Mutations in a nanobody directed at a bacterial HPr protein

The nanobody covered a mostly helical surface of an HPr family phosphocarrier protein from Bacillota, where a hydrophobic patch was bordered by basic side chains. All structures and outcomes were computed, and no affinity measurement supports them.

Target sequence: MKEITYKIKDKIGIHARPAGLLVKKASEFKSEISLSLGEKTVDAKKIFGVMSLGAKCGDEIRLAINGSDEETAQKELSAFLEENI

Starting nanobody (VHH, 125 residues): QVQLQESGGGLVQPGGSLRLSCAASGLPSSLEDMGWFRQAPGKEREFVAMINGGDGDTDYADSVKGRFTISRDNGKNTVYLQMDSLKPEDTAVYYCAAADDYSPGERVSGLGVSWGQGTQVTVSS

Backbone model:
Amino acid sequence: MKEITYKIKDKIGIHARPAGLLVKKASEFKSEISLSLGEKTVDAKKIFGVMSLGAKCGDEIRLAINGSDEETAQKELSAFLEENI
Amino acid sequence: QVQLQESGGGLVQPGGSLRLSCAASGLPSSLEDMGWFRQAPGKEREFVAMINGGDGDTDYADSVKGRFTISRDNGKNTVYLQMDSLKPEDTAVYYCAAADDYSPGERVSGLGVSWGQGTQVTVSS
Repeated sequence: MKEITYKIKDKIGIHARPAGLLVKKASEFKSEISLSLGEKTVDAKKIFGVMSLGAKCGDEIRLAINGSDEETAQKELSAFLEENI
Repeated sequence: QVQLQESGGGLVQPGGSLRLSCAASGLPSSLEDMGWFRQAPGKEREFVAMINGGDGDTDYADSVKGRFTISRDNGKNTVYLQMDSLKPEDTAVYYCAAADDYSPGERVSGLGVSWGQGTQVTVSS
């Protein structure tokens, strides 16, 4: 299992556009990918789930990645977050 | 093309109730989830409630848990939002939304969400 902890930089937070981009990126991987804010955890491959977190600028989110491609997913999702979130 | 029509909005006193309806047409077989979002003046659109199209599991924003109930008419493309114990902070335009599980098409710049036009809910004395 691999994890990413990331502080959101987008001033609007994870709204529809970045949520959709995150879901598309997460869906490239076979690993199970969960996204958490505080106690709430959602499937990072489901856009309504991602949007339901209500994550805002400055919130700290966690991705948990578990599967055969988890190492590649961690690297690519980390880069994705830095560029888009 | 997916089309969503909301109805049931209006003006209500604090503590009152409203029931929103959303009729969907043109849903492809891959659409699974439907839900409600809302947008107050000067704020971003926020999640309110969703219902899974398959098993009917529901989820709610913390701010509405215990007061709002989402439901879906089986075999019909209609979702409802029962809003009880309404507060002034619930004032917003409420949008029905439909998401497919994986269709990241160009429709919402690859986001896979279809939105209704919105219905105004105003909670004021």

Residues are numbered sequentially along each chain, not by an antibody scheme. At the start, the target's Phe48 lay against the binder's Asp33, Phe37, Met50, Ala97, Ala99 and Val113. Framework residues met the target's Ile12, Met51 and Ser52, CDR3 reached its Ala16, Arg17, Ser27 and Ile47, and the binder's Asp59 formed a salt bridge with its Lys40. Each round mutated the working design, the best binder up to that point, and was compared with it.

Round 1. Gly35 to Ala in CDR1, with Gly110 to Tyr and Leu111 to Ser in CDR3, was predicted to be helpful, and the variant became the working design. Ala35 packed against the target's Phe48, which glycine had only grazed, plausibly filling a small gap. Tyr110 lightly touched the target's Arg17 and Leu21, while Ser111 gave up leucine's packing on Ala16 and Arg17 for glancing contacts. The binder's Asp33 also gained a salt bridge to the target's Lys46. No single mutation could be credited.

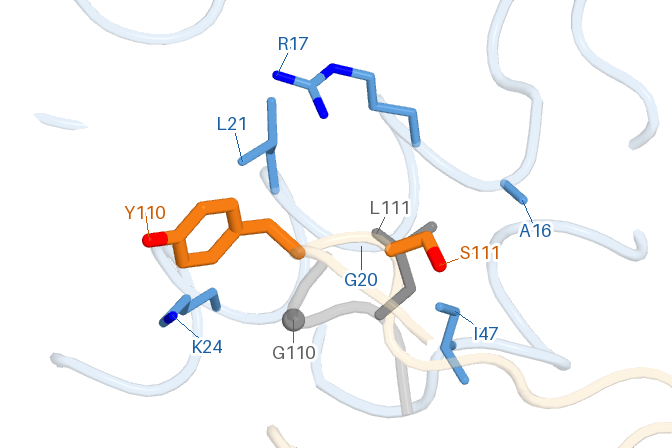
Leu111 to Ser and Gly110 to Tyr near the target's Ala16, Arg17 and Leu21, with old side chains gray, new ones orange and target residues blue. Here and below, any dashes link polar atoms that lie close in one sampled model; the text follows the consensus of the predictions, so the two can differ.

Round 2. With Asp33 to Phe and Asp59 to Trp (CDR2), predicted affinity fell sharply. No reliable binding pose emerged. The aspartates had paired with the target's Lys46 and Lys40, respectively, and uncharged aromatic rings could not replace those salt bridges.

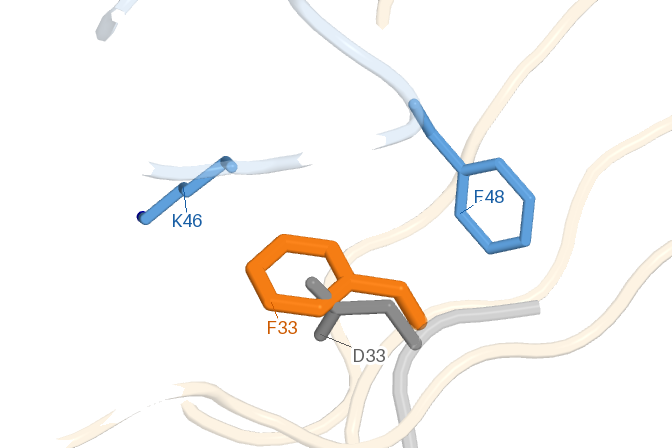
Asp33 to Phe beside the target's Lys46 and Phe48.

Round 3. Asn52 to Glu and Gly54 to Lys, both in CDR2, were predicted to be harmless but brought no clear gain, so neither was kept. Neither original residue had a stable contact with the target. Glu52 only brushed the target's Lys46 and Lys54 found no partner, consistent with positions at the edge of the interface.

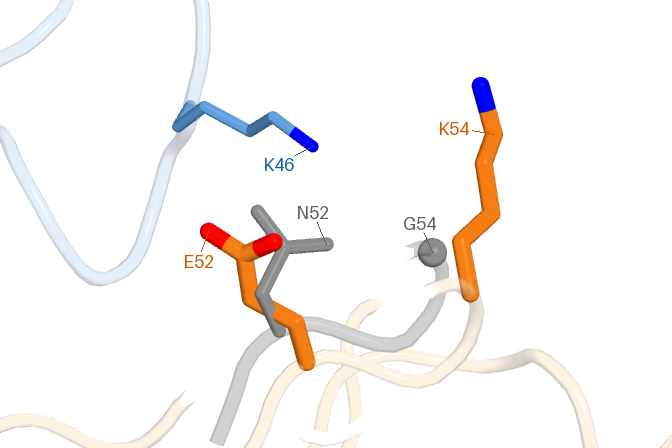
Asn52 to Glu and Gly54 to Lys, with the target's Lys46.

Round 4. Asp33 to Glu together with Tyr110 to Gln lowered predicted affinity. Glu33 packed on the target's Lys46 and Phe48 and hydrogen-bonded to the backbone of Ile47 and Phe48, but the salt bridge was gone. Its extra methylene may have misplaced the charge. Gln110 kept a faint contact with the target's Arg17 but none with Leu21.

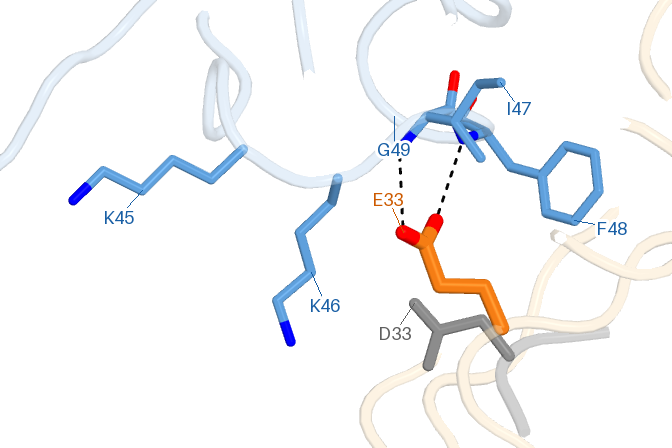
Asp33 to Glu beside the target's Lys46, Ile47 and Phe48.

Round 5. Ala35 to Gly and Tyr110 to Ser were predicted to be very harmful. The complex could not be modelled with confidence. The pair removed a methyl group from against the target's Phe48 and a ring from near Arg17 and Leu21. The starting design had held a pose with Gly35, so that glycine alone was an unlikely explanation.

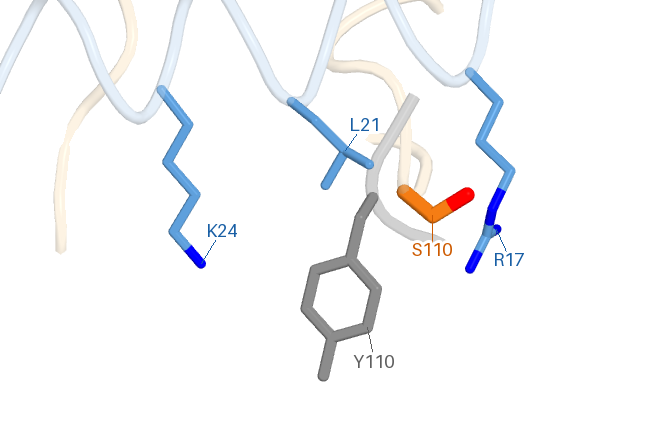
Tyr110 to Ser near the target's Arg17, Leu21 and Lys24.

Round 6. Predicted affinity dropped steeply with Ala35 to Thr and Tyr110 to Leu. No dependable pose was found. A branched, polar threonine may have fitted poorly where alanine met the target's Phe48, and leucine offered no aromatic face to Arg17.

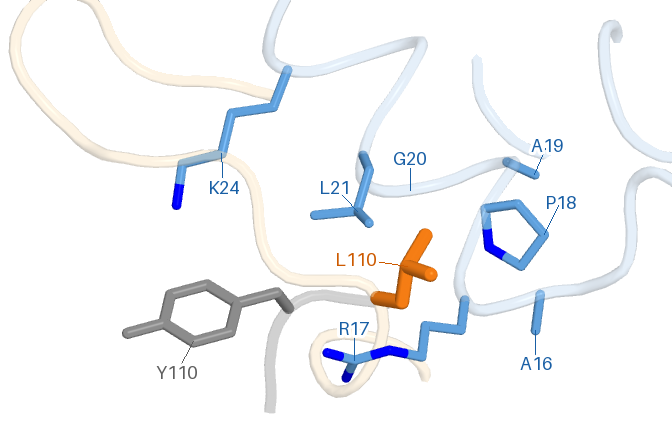
Tyr110 to Leu, laid onto the earlier design's pose, near the target's Arg17 and Leu21.

Round 7. Asp33 to Thr, combined with Ala99 to Tyr and Ser109 to Gln in CDR3, was predicted to be strongly harmful. The binder's placement became uncertain. Threonine lacked the charge to pair with the target's Lys46, and tyrosine may have been too large for alanine's place against Phe48. Ser109 had made no lasting contact.

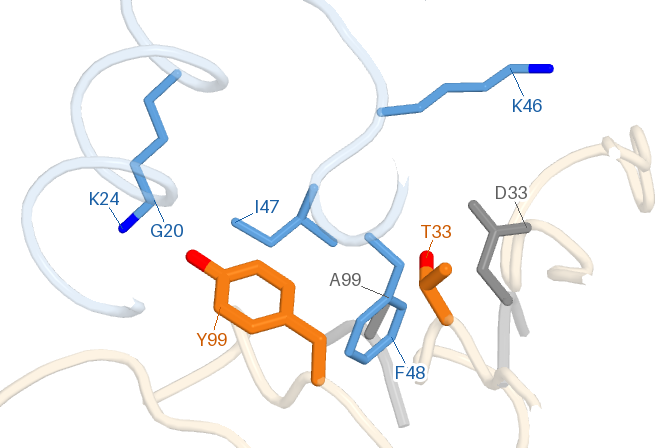
Ala99 to Tyr and Asp33 to Thr around the target's Lys46, Ile47 and Phe48.

Round 8. Ala35 to Pro, with Ala98 to Gln and Val113 to Asp in CDR3, caused a large fall in predicted affinity. No credible pose remained. All three original residues had touched the target's Phe48, Ala98 only lightly, and Val113 had also packed on Ile47. Burying a carboxylate there would probably be costly, and proline may have distorted the binder's backbone.

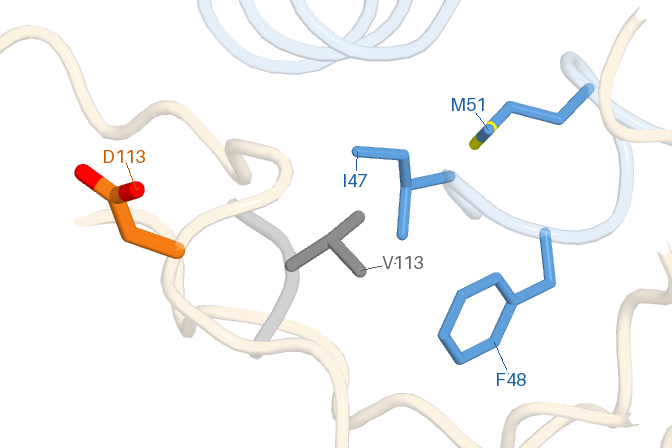
Val113 to Asp, laid onto the earlier design's pose, by the target's Ile47, Phe48 and Met51.

Round 9. Glu32 to Thr in CDR1 and Asn52 to Glu raised predicted affinity, and both entered the working design. Position 32 had no stable target contact before or after, and Glu52 again just reached the target's Lys46. Because Glu52 had brought no gain alongside Lys54 in round 3, either Thr32 helped or Lys54 had masked a benefit. The contacts did not settle this.

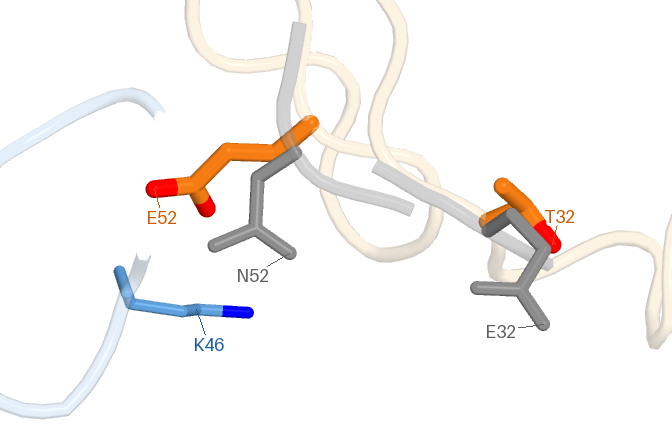
Asn52 to Glu and Glu32 to Thr, with the target's Lys46.

Round 10. Asp33 to Lys and Met34 to Val, neighbours in CDR1, were predicted to be very harmful. Lys33 still packed on the target's Phe48 but lost the salt bridge, placing a like charge near Lys46. Val34 grazed Phe48 as methionine had. The binder's Asp57 now paired with Lys46, and its Glu52 and Met50 packed on Lys46 and Gly49, while its Glu44 left the target's Ile12. The substitute bridge apparently did not compensate.

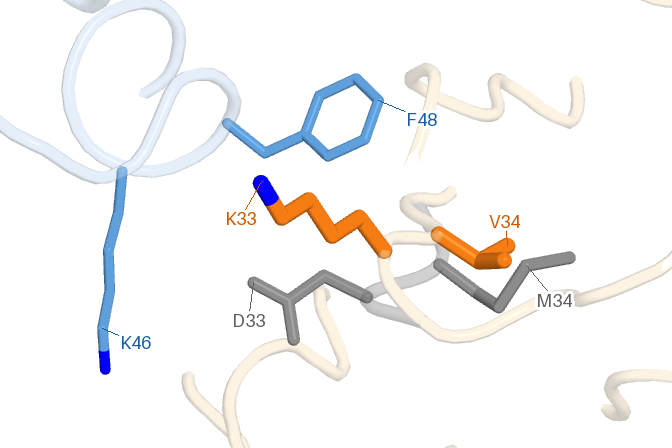
Asp33 to Lys and Met34 to Val by the target's Lys46 and Phe48.

Round 11. After Asp33 to Leu, Met34 to Ser and Glu52 to Asp, predicted affinity was much lower. The model gave no trustworthy pose. Leucine resembles aspartate in shape but could not form a salt bridge with the target's Lys46. Residue 34 usually points into a nanobody's core, so serine may also have loosened CDR1. Glu52 had had only a marginal contact to lose.

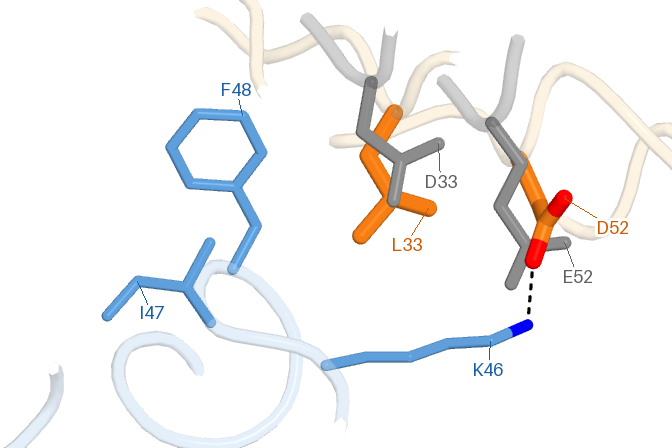
Asp33 to Leu and Glu52 to Asp near the target's Lys46, Ile47 and Phe48.

Round 12. With Leu31 to Gly in CDR1, and Glu106 to Lys and Ser109 to Lys in CDR3, predicted affinity rose markedly, and all three were carried forward. None of the old residues had held a contact, and neither did Gly31. Lys106 made a backbone hydrogen bond with the target's Lys24, and Lys109 skimmed Arg17. The binder's Tyr102 and Tyr110 gained packing on the target's Ile47 and Arg17, respectively. Adding lysines near basic residues hardly suggested charge attraction, so a better-seated CDR3 seemed the likelier cause.

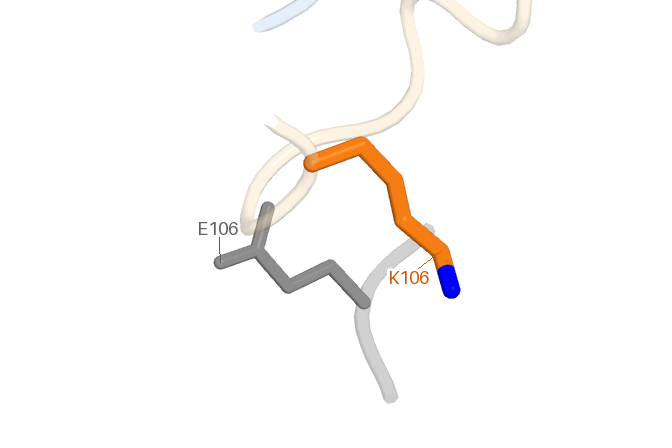
Glu106 to Lys, with the old binder laid onto the new pose and no target residue close enough to be drawn.

Round 13. Gly54 to Phe, Tyr110 to Thr and Ser111 to Gly were together predicted to be highly harmful. Phe54 made no stable contact, and Thr110 lost tyrosine's packing on the target's Arg17. Position 111 shifted its light contacts from Ala16 and Arg17 to Gly20, Lys24 and Ile47. The salt bridge to the target's Lys46 passed from the binder's Asp33 to Glu52, which evidently did not offset the losses.

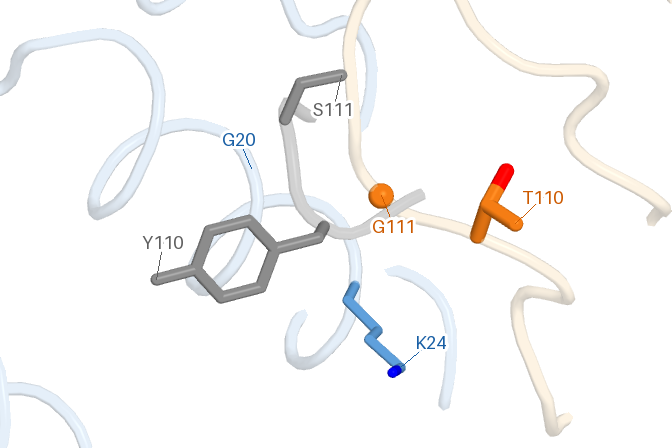
Ser111 to Gly and Tyr110 to Thr near the target's Gly20 and Lys24, with the old binder laid onto the new pose.

Round 14. Asp33 to Tyr and Tyr110 to Trp sent predicted affinity far down. No pose could be assigned with confidence. Tyrosine removed the charge facing the target's Lys46 and added bulk beside Phe48. That could have sufficed, leaving open whether tryptophan could replace tyrosine against Arg17.

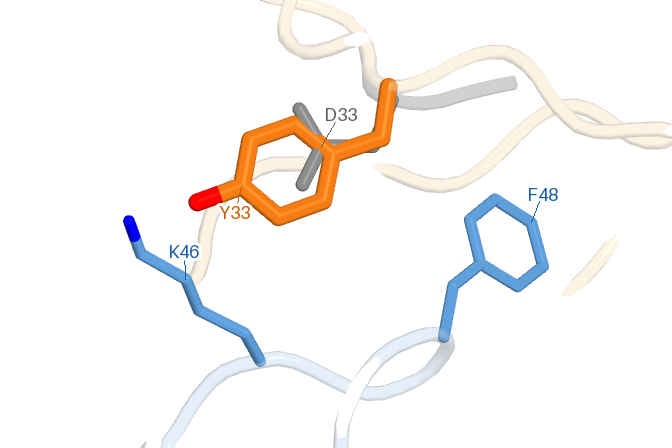
Asp33 to Tyr beside the target's Lys46 and Phe48.

Round 15. Tyr110 to Ser with Ser111 to Leu was predicted to be severely harmful. Leu111 packed on the target's Arg17 and Leu21, and the binder's Tyr102 gained packing on Lys24. However, Ser110 lost hold of Arg17, and the binder's Trp115 came off the target's Met51. Leucine at 111 thus seemed a poor substitute for a ring at 110.

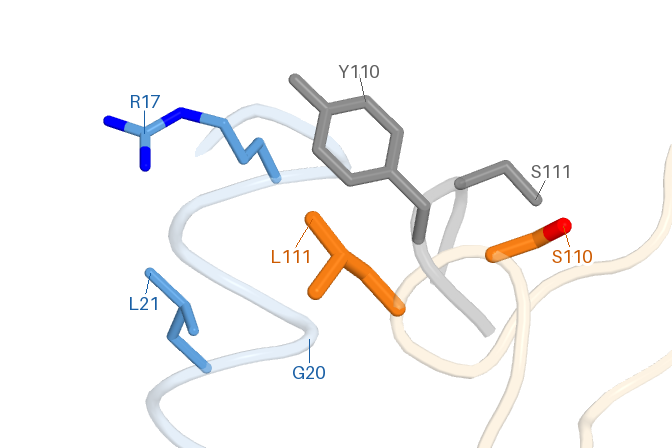
Ser111 to Leu and Tyr110 to Ser near the target's Arg17, Gly20 and Leu21, with the old binder laid onto the new pose.

Round 16. Predicted affinity fell substantially with Asp33 to Glu, Ala97 to Gly (CDR3) and Ser111 to Glu. Glu33 again traded the salt bridge for packing and hydrogen bonds to the target's backbone. Gly97 retained little of alanine's contact with the target's Phe48, and Glu111 only grazed Arg17 despite its opposite charge. The binder's Tyr102 gained packing on Lys24, while its Trp115 lost Met51. Thinner cover of the hydrophobic patch probably contributed.

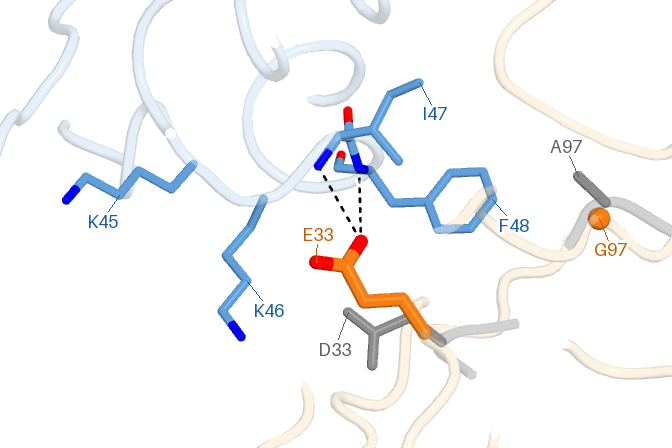
Asp33 to Glu and Ala97 to Gly by the target's Lys46, Ile47 and Phe48.

Round 17. Tyr110 to Arg and Gly112 to Pro, both in CDR3, were predicted to do considerable harm. Arg110 lost contact with the target's Arg17, possibly through repulsion. Pro112 packed on the target's Gly20 and Ile47, where glycine had lightly touched Ala16, Arg17 and Gly20, and the binder's Tyr102 gained packing on Lys24. These additions apparently could not outweigh the lost ring or a stiffened loop.

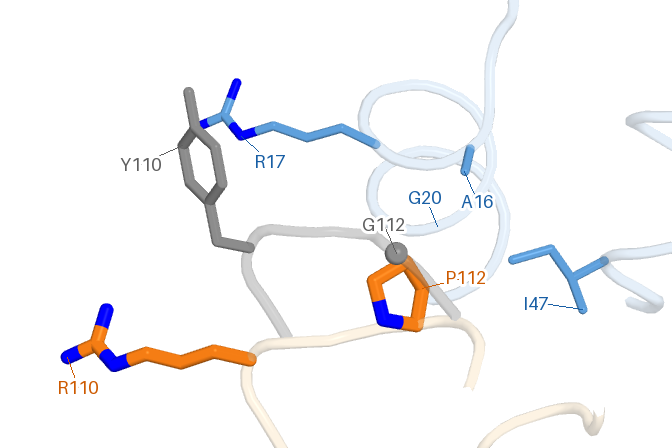
Gly112 to Pro and Tyr110 to Arg near the target's Arg17, Gly20 and Ile47.

Round 18. The CDR3 mutations Ser103 to Glu, Ser111 to Ile and Gly112 to Asp greatly reduced predicted affinity. Glu103 lost serine's backbone hydrogen bond with the target's Lys24. Ile111 and Asp112 left Ala16 and Arg17 and made only faint contacts elsewhere. The binder shifted, and its Tyr102 came away from the target's Val23 and Ile47, suggesting that the larger side chains had unseated the loop.

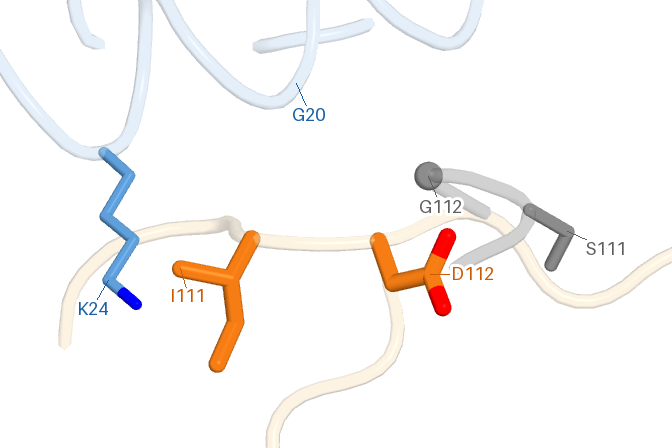
Ser111 to Ile and Gly112 to Asp near the target's Gly20 and Lys24, with the old binder laid onto the new pose.

Round 19. For Asp33 to Ile with Met34 to Trp, the predicted effect was very harmful. No convincing pose was obtained. Isoleucine could not pair with the target's Lys46, and tryptophan may have crowded the binder's core where methionine had only just reached Phe48.

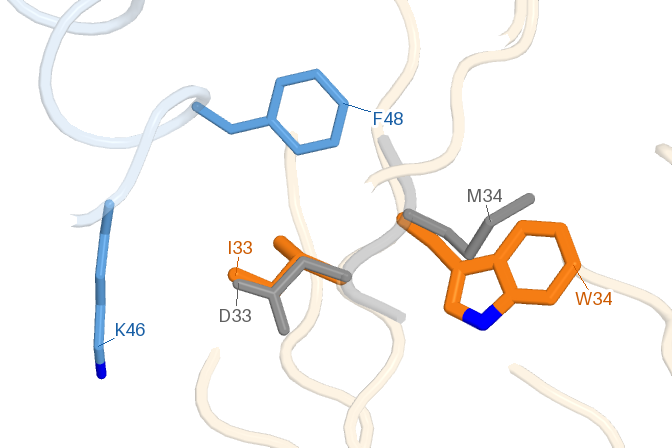
Asp33 to Ile and Met34 to Trp by the target's Lys46 and Phe48.

The best design overall came from round 12 and combined the mutations of rounds 1, 9 and 12. Its predicted affinity was far above that of the start, and its interface was modelled with confidence.

Final sequence: QVQLQESGGGLVQPGGSLRLSCAASGLPSSGTDMAWFRQAPGKEREFVAMIEGGDGDTDYADSVKGRFTISRDNGKNTVYLQMDSLKPEDTAVYYCAAADDYSPGKRVKYSGVSWGQGTQVTVSS

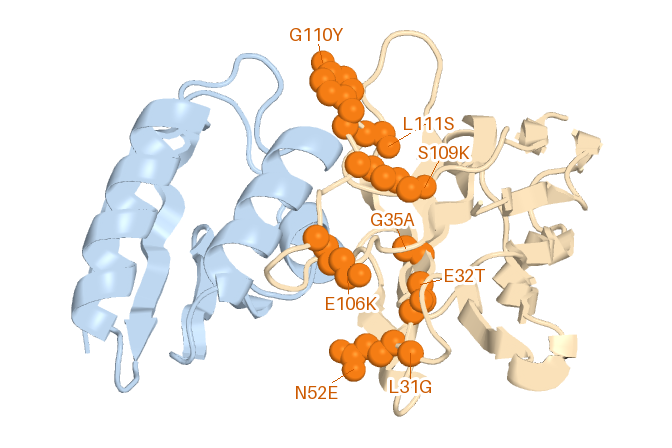
The final complex, with the target pale blue, the binder pale orange and side chains that differ from the start as orange spheres.

The predictions favoured a close, largely nonpolar fit around the target's Phe48, with small alanines at binder positions 35, 97 and 99 and hydrophobic Phe37, Met50 and Val113. The binder's Phe47 and Trp115 extended this cover to the target's Ser52, Met51 and Ala16. At the edge of the patch they favoured aspartate at 33, paired with the target's Lys46. Every variant that replaced it fared worse, even with glutamate, although each also carried other mutations.

Along the target's helix from Ala16 to Lys24, the predictions favoured Tyr110 against Arg17, Tyr102 against Gly20, Val23 and nearby Ile47, Val108 against Gly20 and Lys24, and backbone hydrogen bonds between Lys24 and the binder's Ser103 and Lys106. Serine at 111 and glycine at 112 appeared to suit this loop. The changes to avoid, on these predictions, were replacing Asp33 or Tyr110, adding bulk or buried charge around the target's Phe48, and enlarging residues 111 and 112, even where that created new contacts.